# Exploring a minibinder interface on a Clostridium scindens carrier domain

The target is a carrier domain-containing protein from Clostridium scindens, possibly just one domain of it. Its site spans helices and loops, mixing aromatic and aliphatic side chains with polar ones.

Target sequence: MQYTKKEIISIIQNTVREVTKVNVDSDNVNLLNLQLDIHPADFLYIFDELERRLEIPVTEVLKGYDYSIFRVDKLSDAFMEMLECKK

Starting binder, 94 residues: MSEEEEKFVERVKEYFLGSEEMKEKFKEKLKRRGVEVSDEEVEVLLIVLANSIIFRYIGEKEIEVEDEKDLEKILDKYAEEVAEGMKEKAKRKQ

The binder meets the site with helices 3 and 4. All structures and binding effects here are computed, and none is measured. Each step makes substitutions in the reference, the best design so far, and is compared with it.

## Step 1: E43I

What happens when E43I puts a hydrophobic side chain on binder helix 3?

Prediction: The design ranks about the same. The glutamate forms a salt bridge with target K63, whereas isoleucine rests against target T59. The salt bridge appears replaceable, and the reference stays.

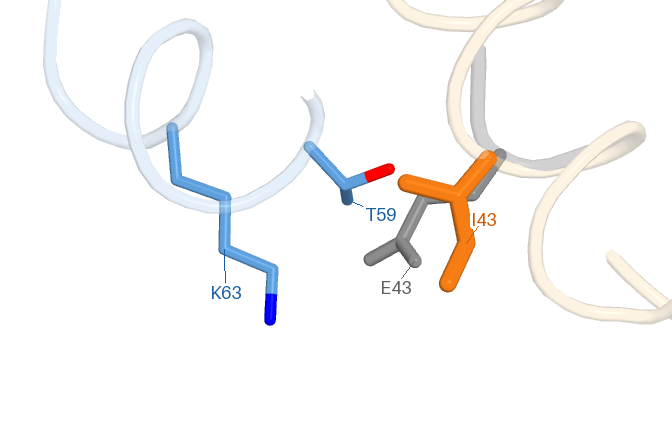
E43I beside target T59 and K63, with the old side chain gray, the new one orange and target residues blue. These views use one predicted model apiece and draw its polar contacts as dashes; the text counts only contacts that most of the models share.

## Step 2: I54W and M86S

How does the binder fare with I54W in helix 3 and M86S in helix 4?

Prediction: It ranks worse, and both are dropped. Binder I54 lies against target Y67, but tryptophan finds no lasting partner. Binder M86 covers target L44, while serine only grazes target A41 and Y45. The salt bridge to target K63 also goes. Either lost hydrophobic contact could explain the decline.

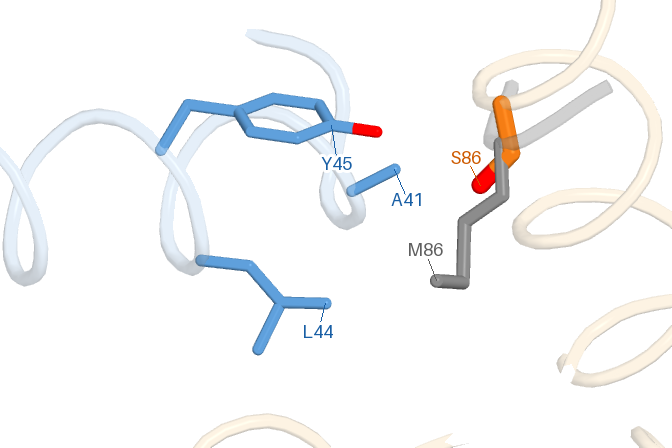
M86S with target A41, L44 and Y45.

## Step 3: I58L and K89T

What follows from I58L in helix 3 together with K89T in helix 4?

Prediction: The ranking holds level, so neither is kept. Leucine meets target Y67 as isoleucine does, and threonine replaces lysine against target Y45. That contact evidently needs no positive charge.

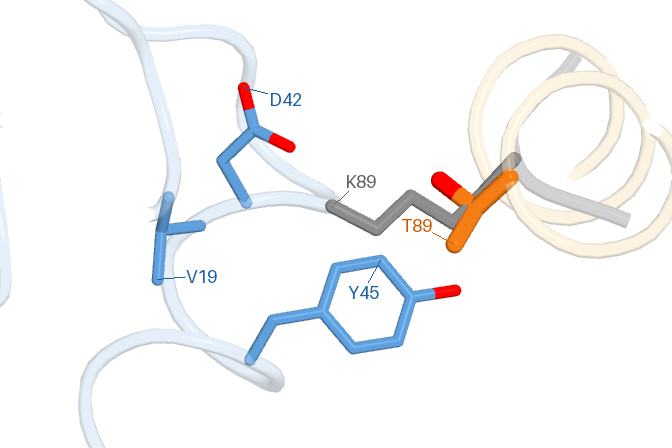
K89T with target V19, D42 and Y45.

## Step 4: I47Y and V48Y

How do I47Y and V48Y, neighbors in mid-helix 3, affect the design?

Prediction: It comes out far behind and is discarded. Binder I47 contacts target L62, K63 and F70, and binder V48 contacts target F43 and F70. Both tyrosines lose F70, and the one at 48 reaches toward target L32 and P40. Large rings with polar tips may fit this hydrophobic patch poorly, though neither can be blamed individually.

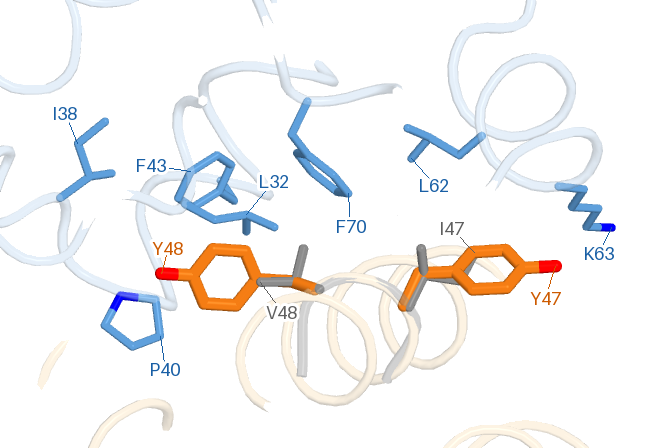
I47Y and V48Y with target residues including P40, F43, L62, K63 and F70.

## Step 5: E43Q and K89A

What if E43Q and K89A remove a charge from each interface helix?

Prediction: Predicted affinity is essentially unchanged. Glutamine stays against target K63 without the salt bridge, and even alanine touches target Y45. Neither charge looks essential, and the reference stands.

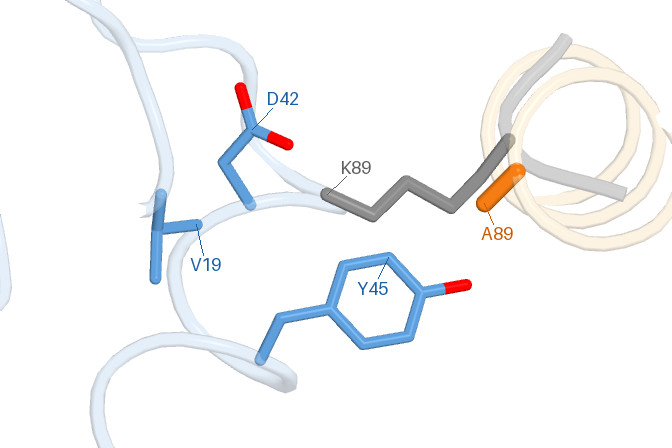
K89A with target V19, D42 and Y45.

## Step 6: F55Y

What does F55Y do by adding a hydroxyl to a ring on helix 3?

Prediction: The design ties with the reference and is set aside. Both rings sit against target N30, L32, N33 and Y67. This partly polar loop surface seems to accept the hydroxyl without rewarding it.

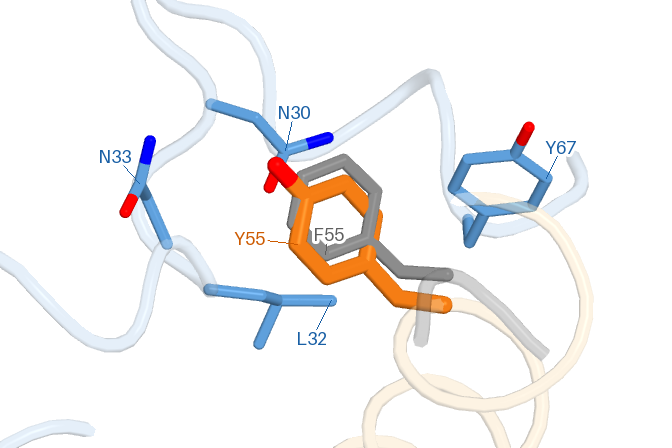
F55Y with target N30, L32, N33 and Y67.

## Step 7: V44F and V48L

What comes of enlarging two helix 3 valines through V44F and V48L?

Prediction: The ranking hardly moves, and neither is retained. Phenylalanine adds target F43 and L62 to the valine's partners, target L44, F47 and T59. Leucine at 48 keeps target F43 and F70 and adds P40. Binder E40 loses its hydrogen bond to target T59. Broader contact does not guarantee a better rank.

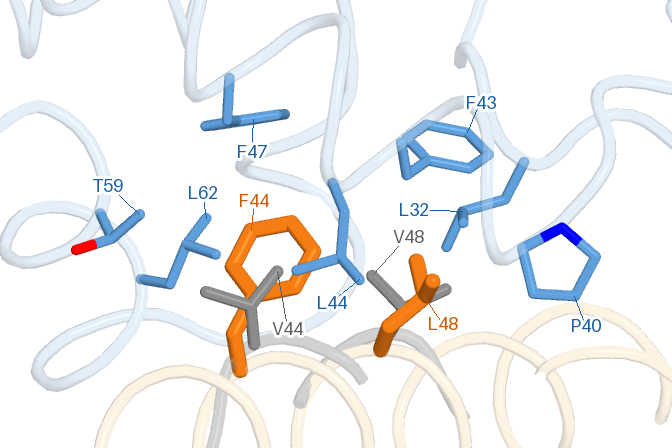
V44F and V48L with target residues including P40, F43, L44, F47, T59 and L62.

## Step 8: E40D and E81K

How does shortening an acid in helix 3 with E40D combine with the helix 4 charge reversal E81K?

Prediction: The pair comes out even and is not kept. Binder E40 hydrogen-bonds to target T59 but lies near the like charge of target E51, and aspartate withdraws from both. Lysine at 81 leans on target H39 and P40 and preserves the bond to H39, plausibly because it comes from the binder's backbone.

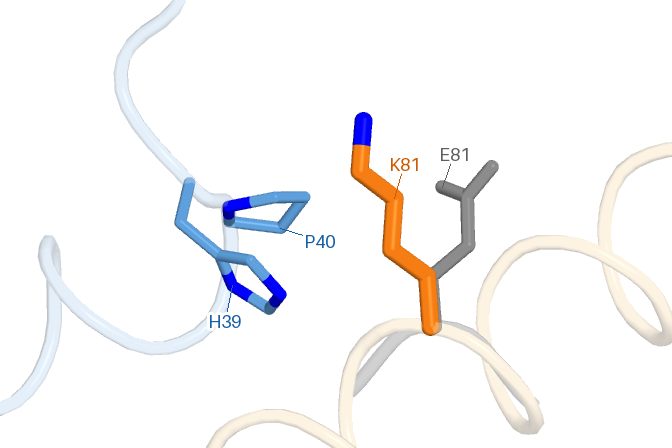
E81K with target H39 and P40.

## Step 9: E40L and F55Y

Where does E40L, paired with F55Y, leave the design?

Prediction: It ranks alongside the reference, which stays. Leucine touches target T59, giving up both the glutamate's hydrogen bond and its proximity to target E51, changes that may cancel. Tyrosine keeps the phenylalanine's partners.

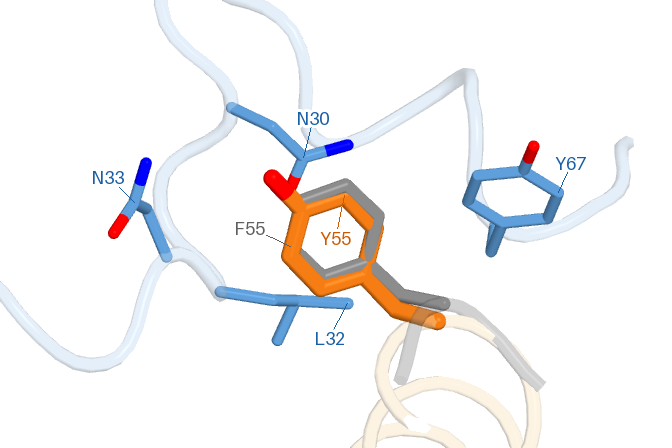
F55Y against target N30, L32, N33 and Y67.

## Step 10: V44S and E81S

What is the effect of a serine in each interface helix, V44S and E81S?

Prediction: Predicted affinity stays about level, and neither carries forward. Serine at 44 loses target L44 but keeps F47 and hydrogen-bonds to T59, perhaps compensating. Serine at 81 still hydrogen-bonds to target H39.

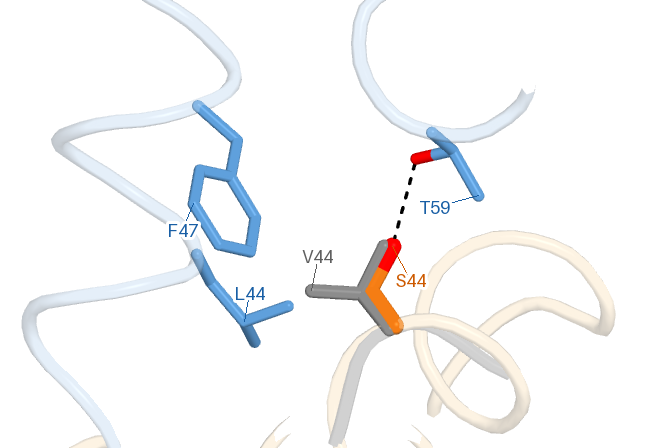
V44S with target L44, F47 and T59.

## Step 11: E41D

Does shortening a helix 3 side chain with E41D matter?

Prediction: It makes little difference to the ranking and is left out. Aspartate lies against target L44 as glutamate does, suggesting that the extra length is unnecessary.

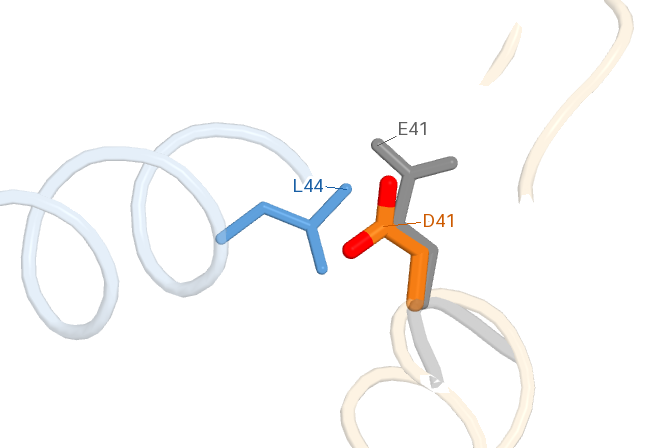
E41D with target L44.

## Step 12: I54V

How does the design respond when I54V trims a carbon from helix 3?

Prediction: It finishes level, leaving the reference in place. Valine still reaches target Y67, unlike the tryptophan of step 2. A compact branched side chain appears sufficient.

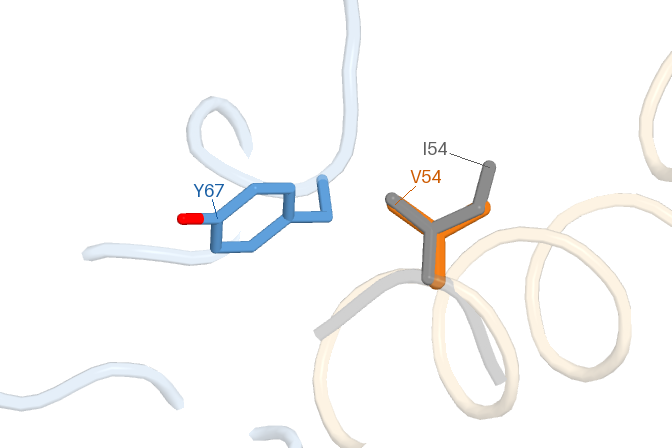
I54V with target Y67.

## Step 13: F55Y and K89H

What happens when F55Y is combined with K89H in helix 4?

Prediction: The design ranks better and becomes the reference, carrying both forward. Tyrosine keeps the phenylalanine's partners, and histidine replaces lysine against target Y45. Since F55Y alone is neutral, the gain may come from histidine's ring meeting Y45 or from the combination. K89H is never tried alone, and the largely unchanged contacts do not settle the matter.

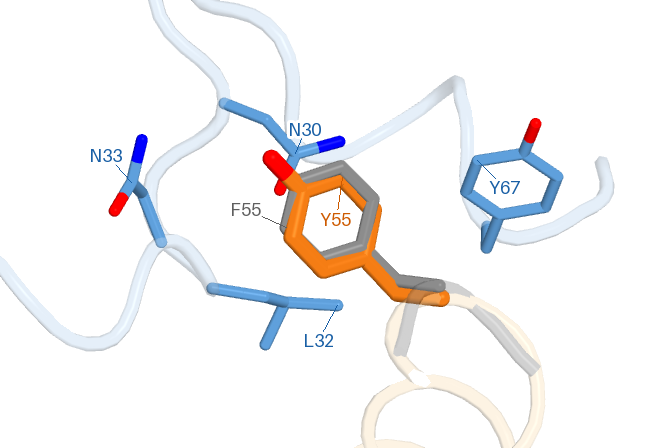
F55Y among target N30, L32, N33 and Y67.

## Step 14: V44L

What does V44L, a somewhat longer side chain in helix 3, bring?

Prediction: Predicted affinity increases, and this design becomes the reference. Leucine keeps the valine's contacts with target L44 and F47 but leaves T59. Elsewhere, binder E41 is no longer near the like charge of target D48, while binder I47 loses target L62 and binder E81 loses its bond to target H39.

Leucine may fit this hydrophobic surface especially well. Greasy bulk alone seems insufficient as a reason, since the earlier pairs with phenylalanine or serine here both come out even.

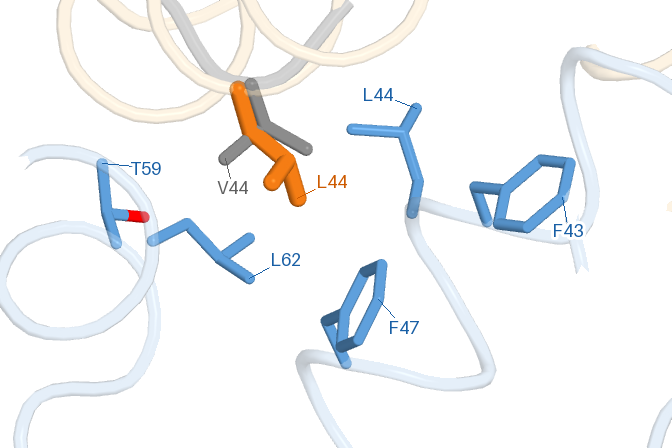
V44L with target F43, L44, F47, T59 and L62.

## Step 15: E40H and I58W

How do E40H and I58W, toward opposite ends of helix 3, turn out?

Prediction: The design comes out behind, and both are dropped. By now binder E40 only brushes target T59, and histidine is similarly distant from T59 and E51. Tryptophan loses the contact of binder I58 with target Y67, although binder K13 gains a hydrogen bond to the backbone of target Y65. Losing Y67 is the likelier cause, but the pairing leaves that open.

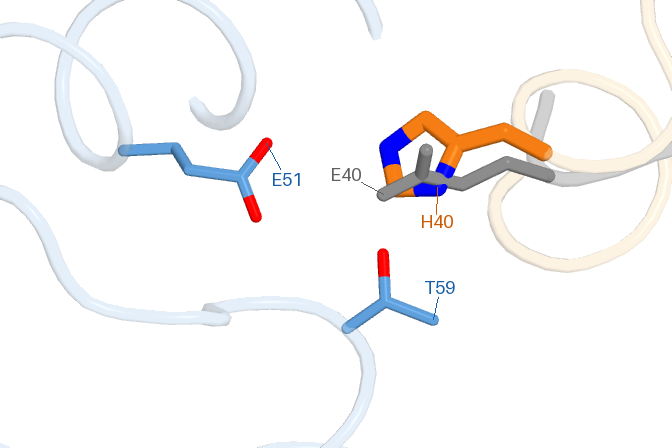
E40H with target E51 and T59.

## Step 16: E41Q and K77E

What results from E41Q in helix 3 and K77E in helix 4?

Prediction: The ranking is much the same, and the reference remains. Glutamine touches target L44 as glutamate does, and neither residue at binder position 77 holds a contact with the target. Charge seems to matter little at either place.

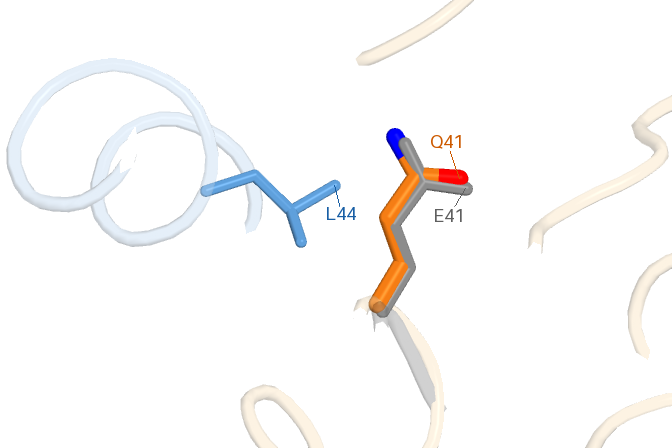
E41Q with target L44.

## What the target wants

The best design is the reference from step 14, carrying V44L, F55Y and K89H. It ranks better than the start, and its interface is predicted with confidence.

Final sequence: MSEEEEKFVERVKEYFLGSEEMKEKFKEKLKRRGVEVSDEEVELLLIVLANSIIYRYIGEKEIEVEDEKDLEKILDKYAEEVAEGMKEHAKRKQ

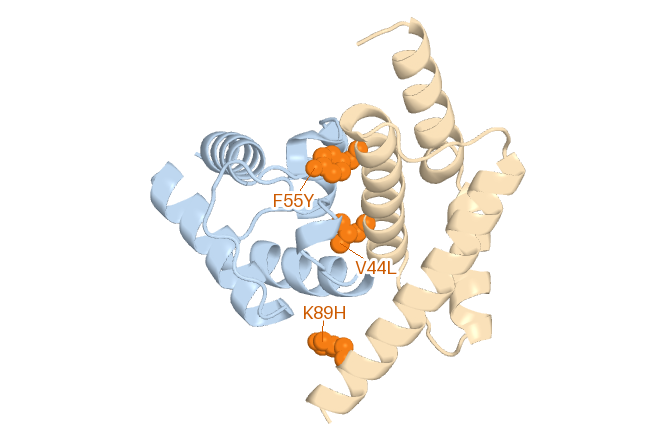
The whole final complex, with the target pale blue, the binder pale orange and side chains that differ from the start as orange spheres.

The predictions favor a largely aliphatic face on binder helix 3. Leucine at 44 meets target L44 and F47, and valine or leucine at 48 meets target F43 and F70. Compact hydrophobic residues at binder 54 and 58 flank target Y67, while phenylalanine or tyrosine at 55 spans that residue and the target loop around L32. Binder N51, never varied, hydrogen-bonds to the backbone of target Y67.

On binder helix 4, the favored design keeps Y78 against target P40 and M86 against target L44. It places histidine at 89 against target Y45, in combination with binder Y55. Binder positions 41, 43, 77 and 81 tolerate the changes tried, as does 40 with aspartate or leucine.

The predictions most strongly disfavor tyrosines at binder 47 and 48 together. They also caution against tryptophan at 54 or 58 and serine at 86, although each is seen only in a pair.